The target was a bacterial HEPN domain-containing protein, or possibly one domain of it. Its site was largely helical, with adjoining loops, and displayed a mixture of aromatic, aliphatic and charged side chains.

Target sequence: MDDLSRQWAERAQYDLDTADAMFKAERHLYVLFCCQQAVEKALKAVIVKKTGELPPRIHNLLRLAETAGMQSSEEQIDLFTKLSAYYIQTCYPEEIMAAGAGTTPELAREALGRTERTVKWVLSILQ

The starting design was a helical minibinder of 65 residues that could not be placed on the target with confidence.

Starting sequence: SDDEYTERVLARFLRALAEFSDSDDEEAALAEMRRILDEAAANGDPADREIVRTLRRRLRLLARR

Co-folded model of the target and the binder:
Amino acid sequence: MDDLSRQWAERAQYDLDTADAMFKAERHLYVLFCCQQAVEKALKAVIVKKTGELPPRIHNLLRLAETAGMQSSEEQIDLFTKLSAYYIQTCYPEEIMAAGAGTTPELAREALGRTERTVKWVLSILQ
Amino acid sequence: SDDEYTERVLARFLRALAEFSDSDDEEAALAEMRRILDEAAANGDPADREIVRTLRRRLRLLARR
């Protein structure tokens, strides 16, 4: 169980590094996608640590945070809501072009920074 | 367009990566991700070669874990 929780935490960090690669490649919609994945996996690491069971196969960050027992701040709730919305948009090919047009480097940079801090906070619970 | 093709490839790869952690067969999932990137490299616009190369390097790191 500690190995599984650590595995999810390591994969959260992998997604953060992938988000950075997408930012450097100017693929800003995919920065947001990878940020959502990083938070999701960090929360799943906490769920596994606390329950000893496989995490639910869901992508809604607010539901995962509730399942993990996190007392999320207003800033974190705002981030979870926005990242969940961007994740949904990338599920539909017709939405990708419109979402990409609205995704600026400034938005991606802000999301990446907020996500790095949030993942660090979530994973600190494992320590 | 080439940009539209590249967007579809990146979306396919990132979707497969998202499903990898929930996969019952990690080796098959890694093989699928590798196949997607190999296809992209063969068809790649020069502007997209760097991101595909980067993702292939990162995929090798994932496979070692």

All structures and effects on binding were computed, and none was measured. Each candidate was made from the best design so far, called the reference, and compared with it.

The first candidate changed Leu14 to Phe in the binder's first helix, and its predicted interface was far better than that of the starting design. A defined pose appeared, with the ring packed against the target's Thr18, Met22, Tyr30, Phe33 and Cys34. A broad, nonpolar ring probably filled this mostly hydrophobic patch better than leucine could. This candidate became the reference.

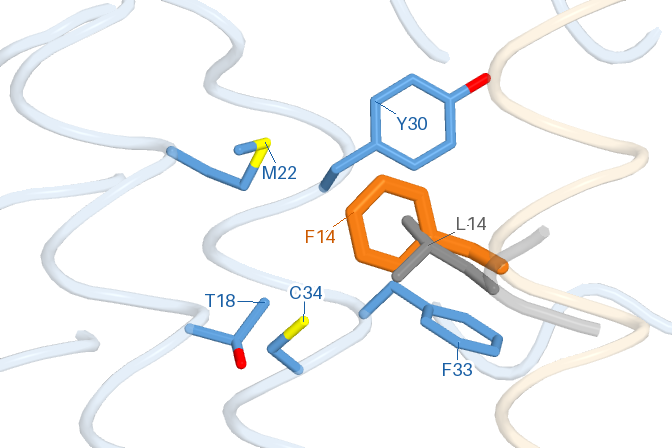
Leu14 to Phe beside the target's Thr18, Met22, Tyr30, Phe33 and Cys34, with the old side chain gray, the new one orange and target residues blue. These views use one predicted model apiece and draw its polar contacts as dashes; the description keeps to bonds found in a majority of the models.

The sequence containing Leu62 to Val, in the third helix, was predicted to bind far more loosely. Leucine had packed on the target's Tyr14, whereas the shorter valine made no lasting contact, presumably for lack of reach. A new salt bridge from the binder's Glu7 to the target's Arg27 did not compensate, and the edit was dropped.

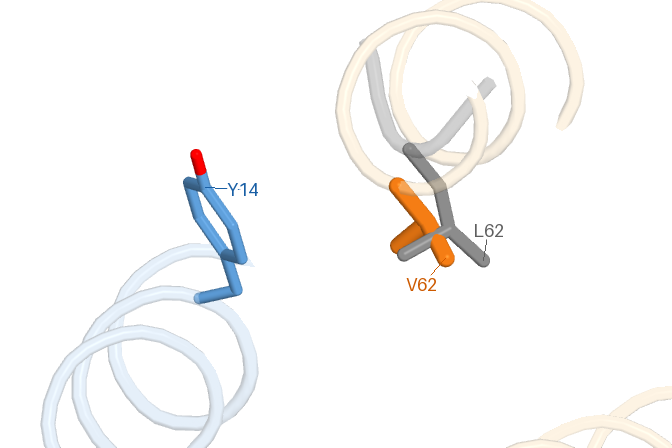
Leu62 to Val beside the target's Tyr14.

Glu4 to Asp in the first helix, together with Leu55 to Ala in the third, was expected to weaken binding greatly. Glu4 had only grazed the target's Met97, while Leu55 had packed on its Met22. The candidate had no reliable pose. Lost hydrophobic packing was a plausible cause, but the two edits could not be separated, and neither was kept.

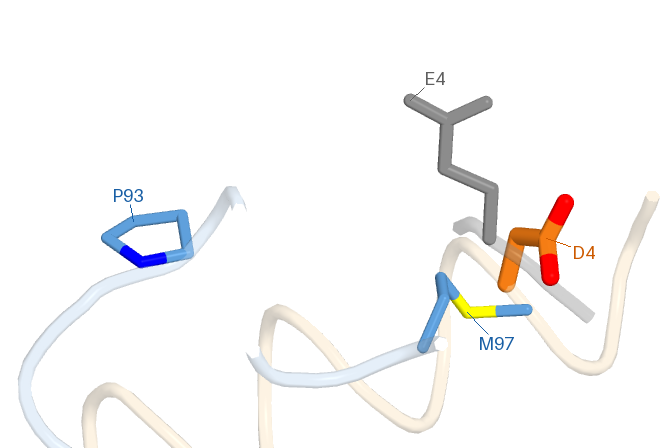
Glu4 to Asp with the target's Pro93 and Met97.

The Leu55 to Trp variant was modelled as a far worse binder than the reference. It too lacked a dependable pose, suggesting that the space where leucine met the target's Met22 could not accommodate a bulky indole. Leucine stayed.

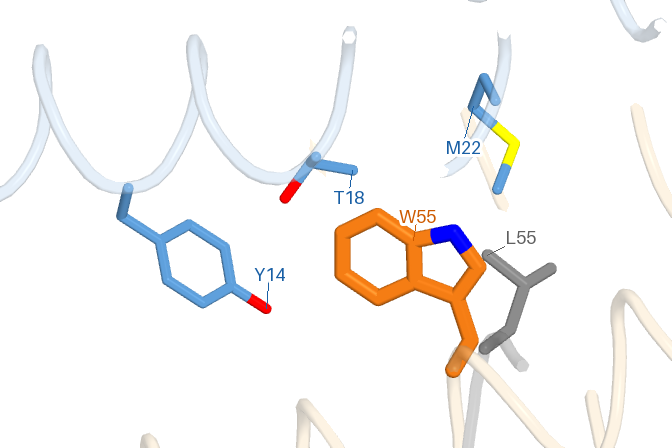
Leu55 to Trp, overlaid on the reference pose, with the target's Tyr14, Thr18 and Met22.

With Glu4 to Lys, the predicted interface was about equal to that of the reference. In place of a glancing contact with the target's Met97, lysine packed on Pro93 and formed a salt bridge with Glu94. The binder's Arg12 and Arg15 also gained packing on the target's Cys91 and Ile88, respectively. The added contacts did not explain the unchanged outcome, although exposed salt bridges often contribute little. The reference stood.

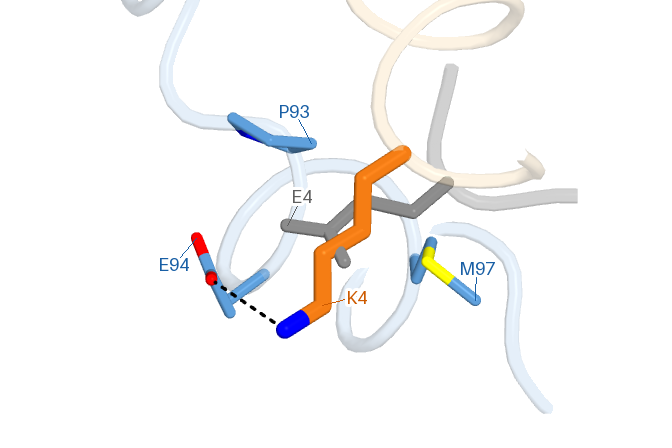
Glu4 to Lys with the target's Pro93, Glu94 and Met97.

The sequence containing Arg8 to Leu and Ala18 to Gln, both in the first helix, was computed to bind more tightly. Leu8 packed on the target's Pro93, which arginine had only brushed. Ala18 had rested on the target's Phe33, but glutamine reached Gln37, Tyr87 and Ile88 and hydrogen-bonded to the Ile88 backbone. The binder's Arg15 gained packing on Ile88, while its Phe14, Ser21 and Asp22 lost packing on the target's Phe33, Trp8 and Arg57, respectively. Either the nonpolar contact or the hydrogen bond could have helped, and both edits were carried forward.

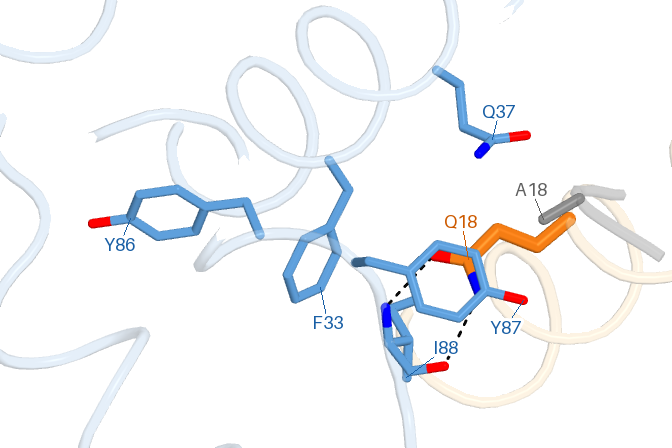
Ala18 to Gln with the target's Phe33, Gln37, Tyr86, Tyr87 and Ile88.

Leu8 to Met with Phe14 to Tyr was expected to weaken binding sharply. Leu8 had packed on the target's Pro93, and Phe14 on its Thr18, Met22, Tyr30 and Cys34, but the candidate could no longer be placed reliably. This comparison alone could not distinguish the effect of a more flexible chain from that of an added hydroxyl. Both edits were discarded.

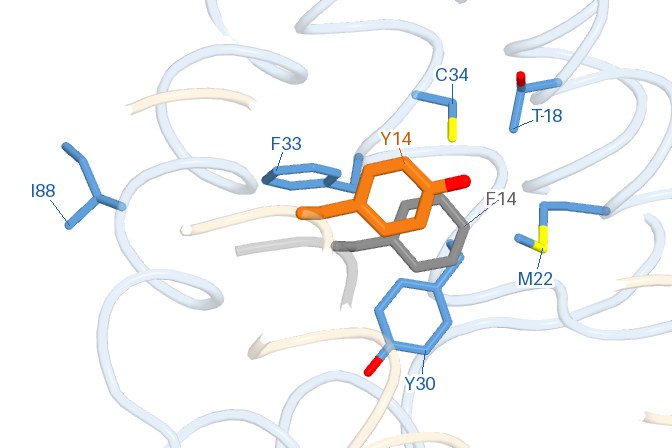
Phe14 to Tyr with the target's Thr18, Met22, Tyr30, Phe33, Cys34 and Ile88.

The variant with Glu7 to Arg in the first helix and Ala47 to Ser in the third was a worse predicted binder. Arginine still packed on the target's Met97 but lacked the backbone hydrogen bond to Tyr30, and serine lost alanine's faint contact with Arg27. Although the binder's Phe14 regained Phe33, its Leu8, Ala11 and Arg15 lost packing on the target's Pro93, Ile96 and Ile88, respectively. The first helix seemed to sit less snugly, and the pair was not retained.

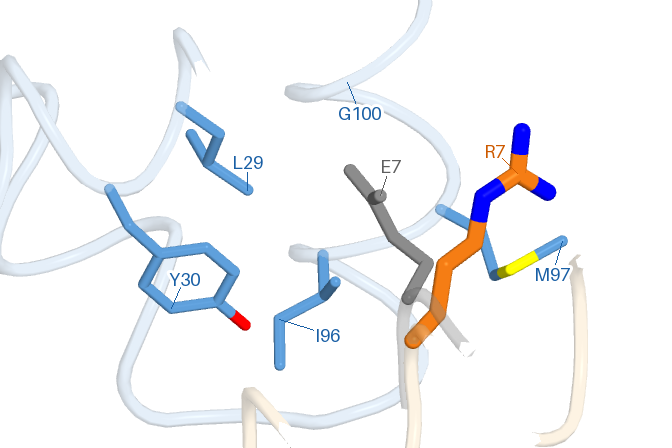
Glu7 to Arg with the target's Leu29, Tyr30, Ile96, Met97 and Gly100.

The modelled interface for Arg12 to Tyr, in the first helix, roughly matched that of the reference. Tyrosine packed on the target's Pro93, where arginine had skimmed Cys91. Neighboring contacts were exchanged: the binder's Glu7, for instance, traded its backbone hydrogen bond to Tyr30 for a salt bridge with Arg27, and its Arg15 traded packing on Cys91 for a hydrogen bond to the Thr90 backbone. Gains and losses apparently balanced, and Arg12 remained.

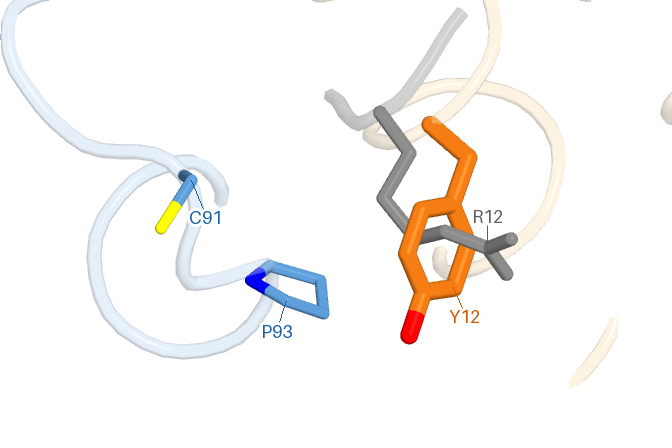
Arg12 to Tyr with the target's Cys91 and Pro93.

The sequence containing Glu7 to Ile and, at the binder's C-terminus, Arg65 to Leu was predicted to bind more tightly. Ile7 preserved both the backbone hydrogen bond to the target's Tyr30 and the packing on Met97. Leu65 packed on the target's Tyr14, whereas arginine had made no persistent contact. The binder's Leu8 and Ser21 gained packing on the target's Met97 and Trp8, respectively, and its Asp22 no longer lay near the like-charged Glu40. Both edits put nonpolar side chains against nonpolar surfaces, a likely benefit that could not be credited to either alone. This candidate became the reference.

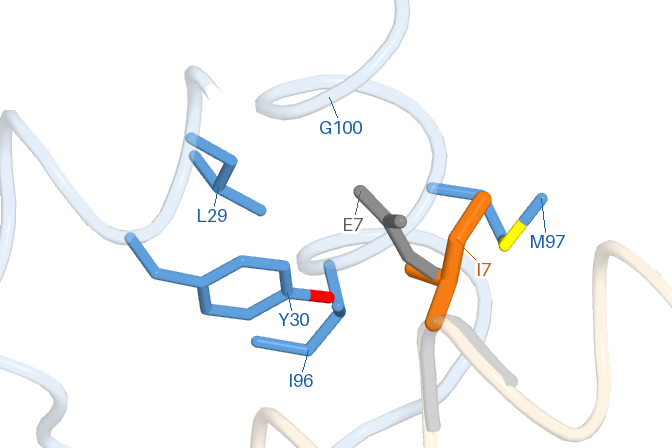
Glu7 to Ile with the target's Leu29, Tyr30, Ile96, Met97 and Gly100.

Leu62 to Met was expected to weaken binding. Methionine still packed on the target's Tyr14, and the binder's Leu61 joined it, so the contacts offered no clear explanation. Taken with the valine result, this suggested that leucine's particular length and branching suited the ring. Leucine was retained.

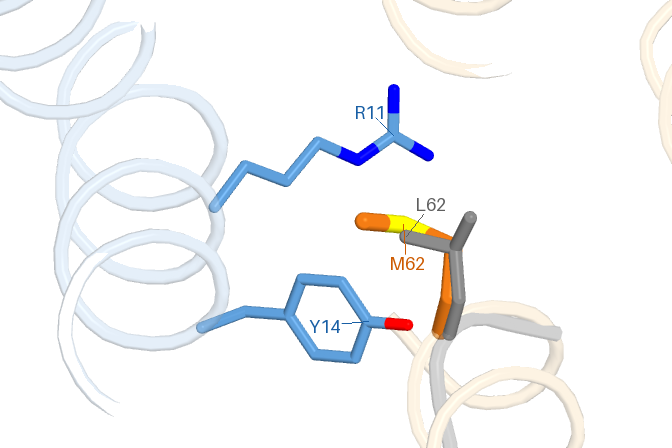
Leu62 to Met with the target's Arg11 and Tyr14.

The Phe14 to Asp variant was computed to be a far worse binder. It had no reliable pose. A short, charged side chain could presumably neither replace the ring's packing on the target's Thr18, Met22, Tyr30 and Cys34 nor shed its water cheaply there. The edit was dropped.

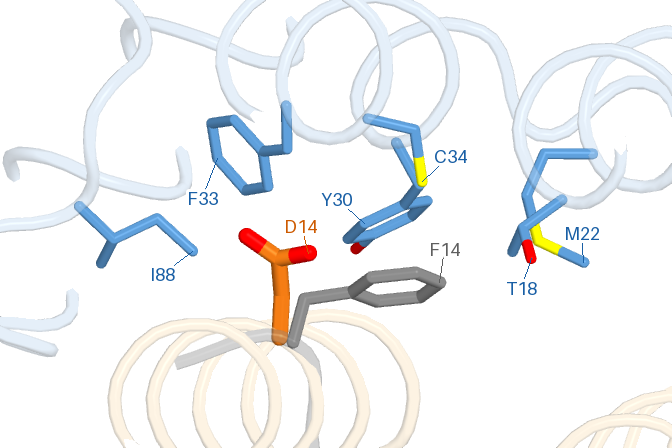
Phe14 to Asp, overlaid on the reference pose, with the target's Thr18, Met22, Tyr30, Phe33, Cys34 and Ile88.

With Leu10 to Trp and Gln18 to Leu, both in the first helix, the predicted interface was far worse than that of the reference. Tryptophan packed on the target's Met22 and Tyr30 instead of Arg27 and Tyr30. Leu18 only brushed the target's Gln37, His59 and Tyr87, and could not make glutamine's hydrogen bond to Ile88. Despite some new contacts nearby, the binder's Leu8 lost its packing on Ile96 and Met97, and Ala11 also left Ile96. Added bulk, the missing hydrogen bond or both may have unseated the helix, and neither edit was kept.

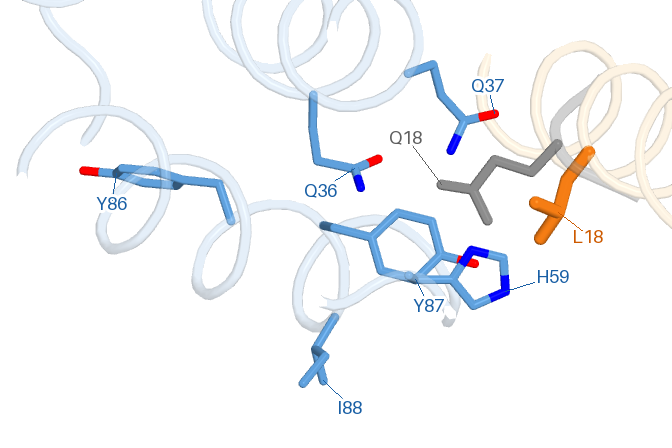
Gln18 to Leu with the target's Gln36, Gln37, His59, Tyr86, Tyr87 and Ile88.

The sequence containing Phe14 to Tyr alone was predicted to bind far more loosely. Once again no dependable pose emerged, so this edit could have sufficed to explain the earlier result with Leu8 to Met. The pocket formed by the target's Thr18, Met22, Tyr30 and Cys34 probably offered no room or hydrogen-bonding partner for the hydroxyl. Phenylalanine stayed.

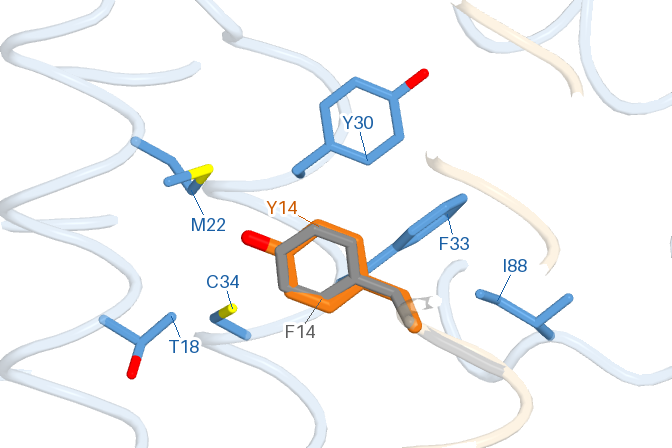
Phe14 to Tyr, overlaid on the reference pose, with the target's Thr18, Met22, Tyr30, Phe33, Cys34 and Ile88.

Arg58 to Lys with Leu59 to Phe, in the third helix, was expected to weaken binding greatly. Arg58 had packed on the target's Tyr14 and Asp17 and hydrogen-bonded with Tyr14 and Thr18, while Leu59 had scarcely met Tyr14. The candidate could not be placed with confidence. Lysine may have failed to reproduce arginine's spread of hydrogen bonds, or phenylalanine may have crowded its surroundings. Both edits were set aside.

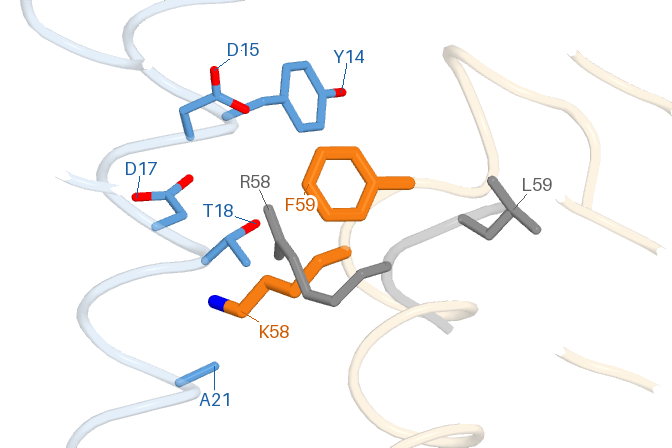
Arg58 to Lys and Leu59 to Phe with the target's Tyr14, Asp15, Asp17, Thr18 and Ala21.

The variant with Arg12 to Met and Asp22 to Asn, in the first helix, was modelled as about as good a binder as the reference. Methionine only grazed the target's Cys91, on which arginine had packed. Asn22 kept the hydrogen bond to the target's Arg57, as might be expected of a bond made through the binder's backbone. The binder's Glu19 gained a hydrogen bond to the target's Tyr87, and Leu8 lost its packing on Met97. The reference was unchanged.

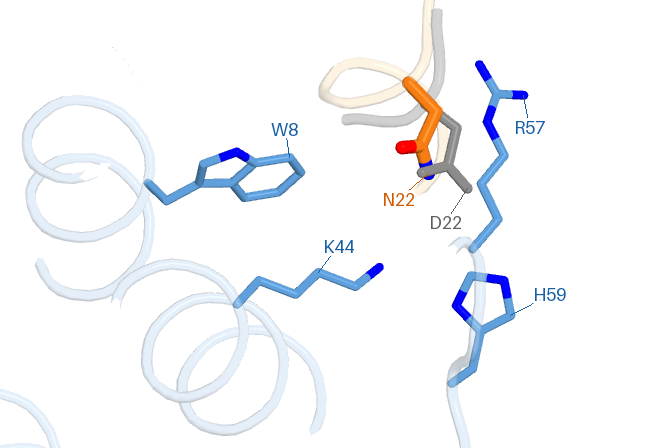
Asp22 to Asn with the target's Trp8, Lys44, Arg57 and His59.

The best design overall therefore carried Glu7 to Ile, Arg8 to Leu, Leu14 to Phe, Ala18 to Gln and Arg65 to Leu. Its predicted binding was far better than that of the start, and its interface was modelled with confidence.

Final sequence: SDDEYTILVLARFFRALQEFSDSDDEEAALAEMRRILDEAAANGDPADREIVRTLRRRLRLLARL

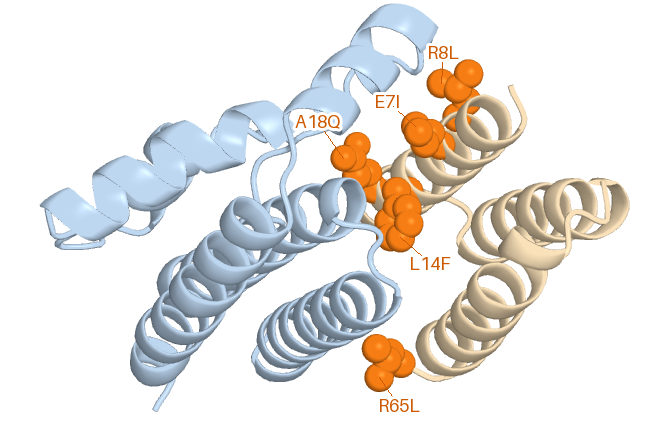
The final complex, with the target pale blue, the binder pale orange and side chains that differ from the start shown as orange spheres.

The predictions favored an interface built around phenylalanine at binder position 14, set among the target's Thr18, Met22, Tyr30 and Cys34. Along the same helix, they favored aliphatic side chains at 7 and 8 against the target's Pro93, Ile96 and Met97, and glutamine at 18 to bond with the Ile88 backbone, although these came from paired edits. From the third helix and C-terminus, they favored leucine at 55 on the target's Met22, and Arg58, Leu62 and Leu65 around its Tyr14, with the evidence for 58 and 65 again coming from pairs. Binder positions 4, 12 and 22 accepted some substitutions with little predicted effect. The changes to avoid were a hydroxyl or negative charge at 14, a bulky ring at 55, and a shorter or more flexible replacement for leucine at 62.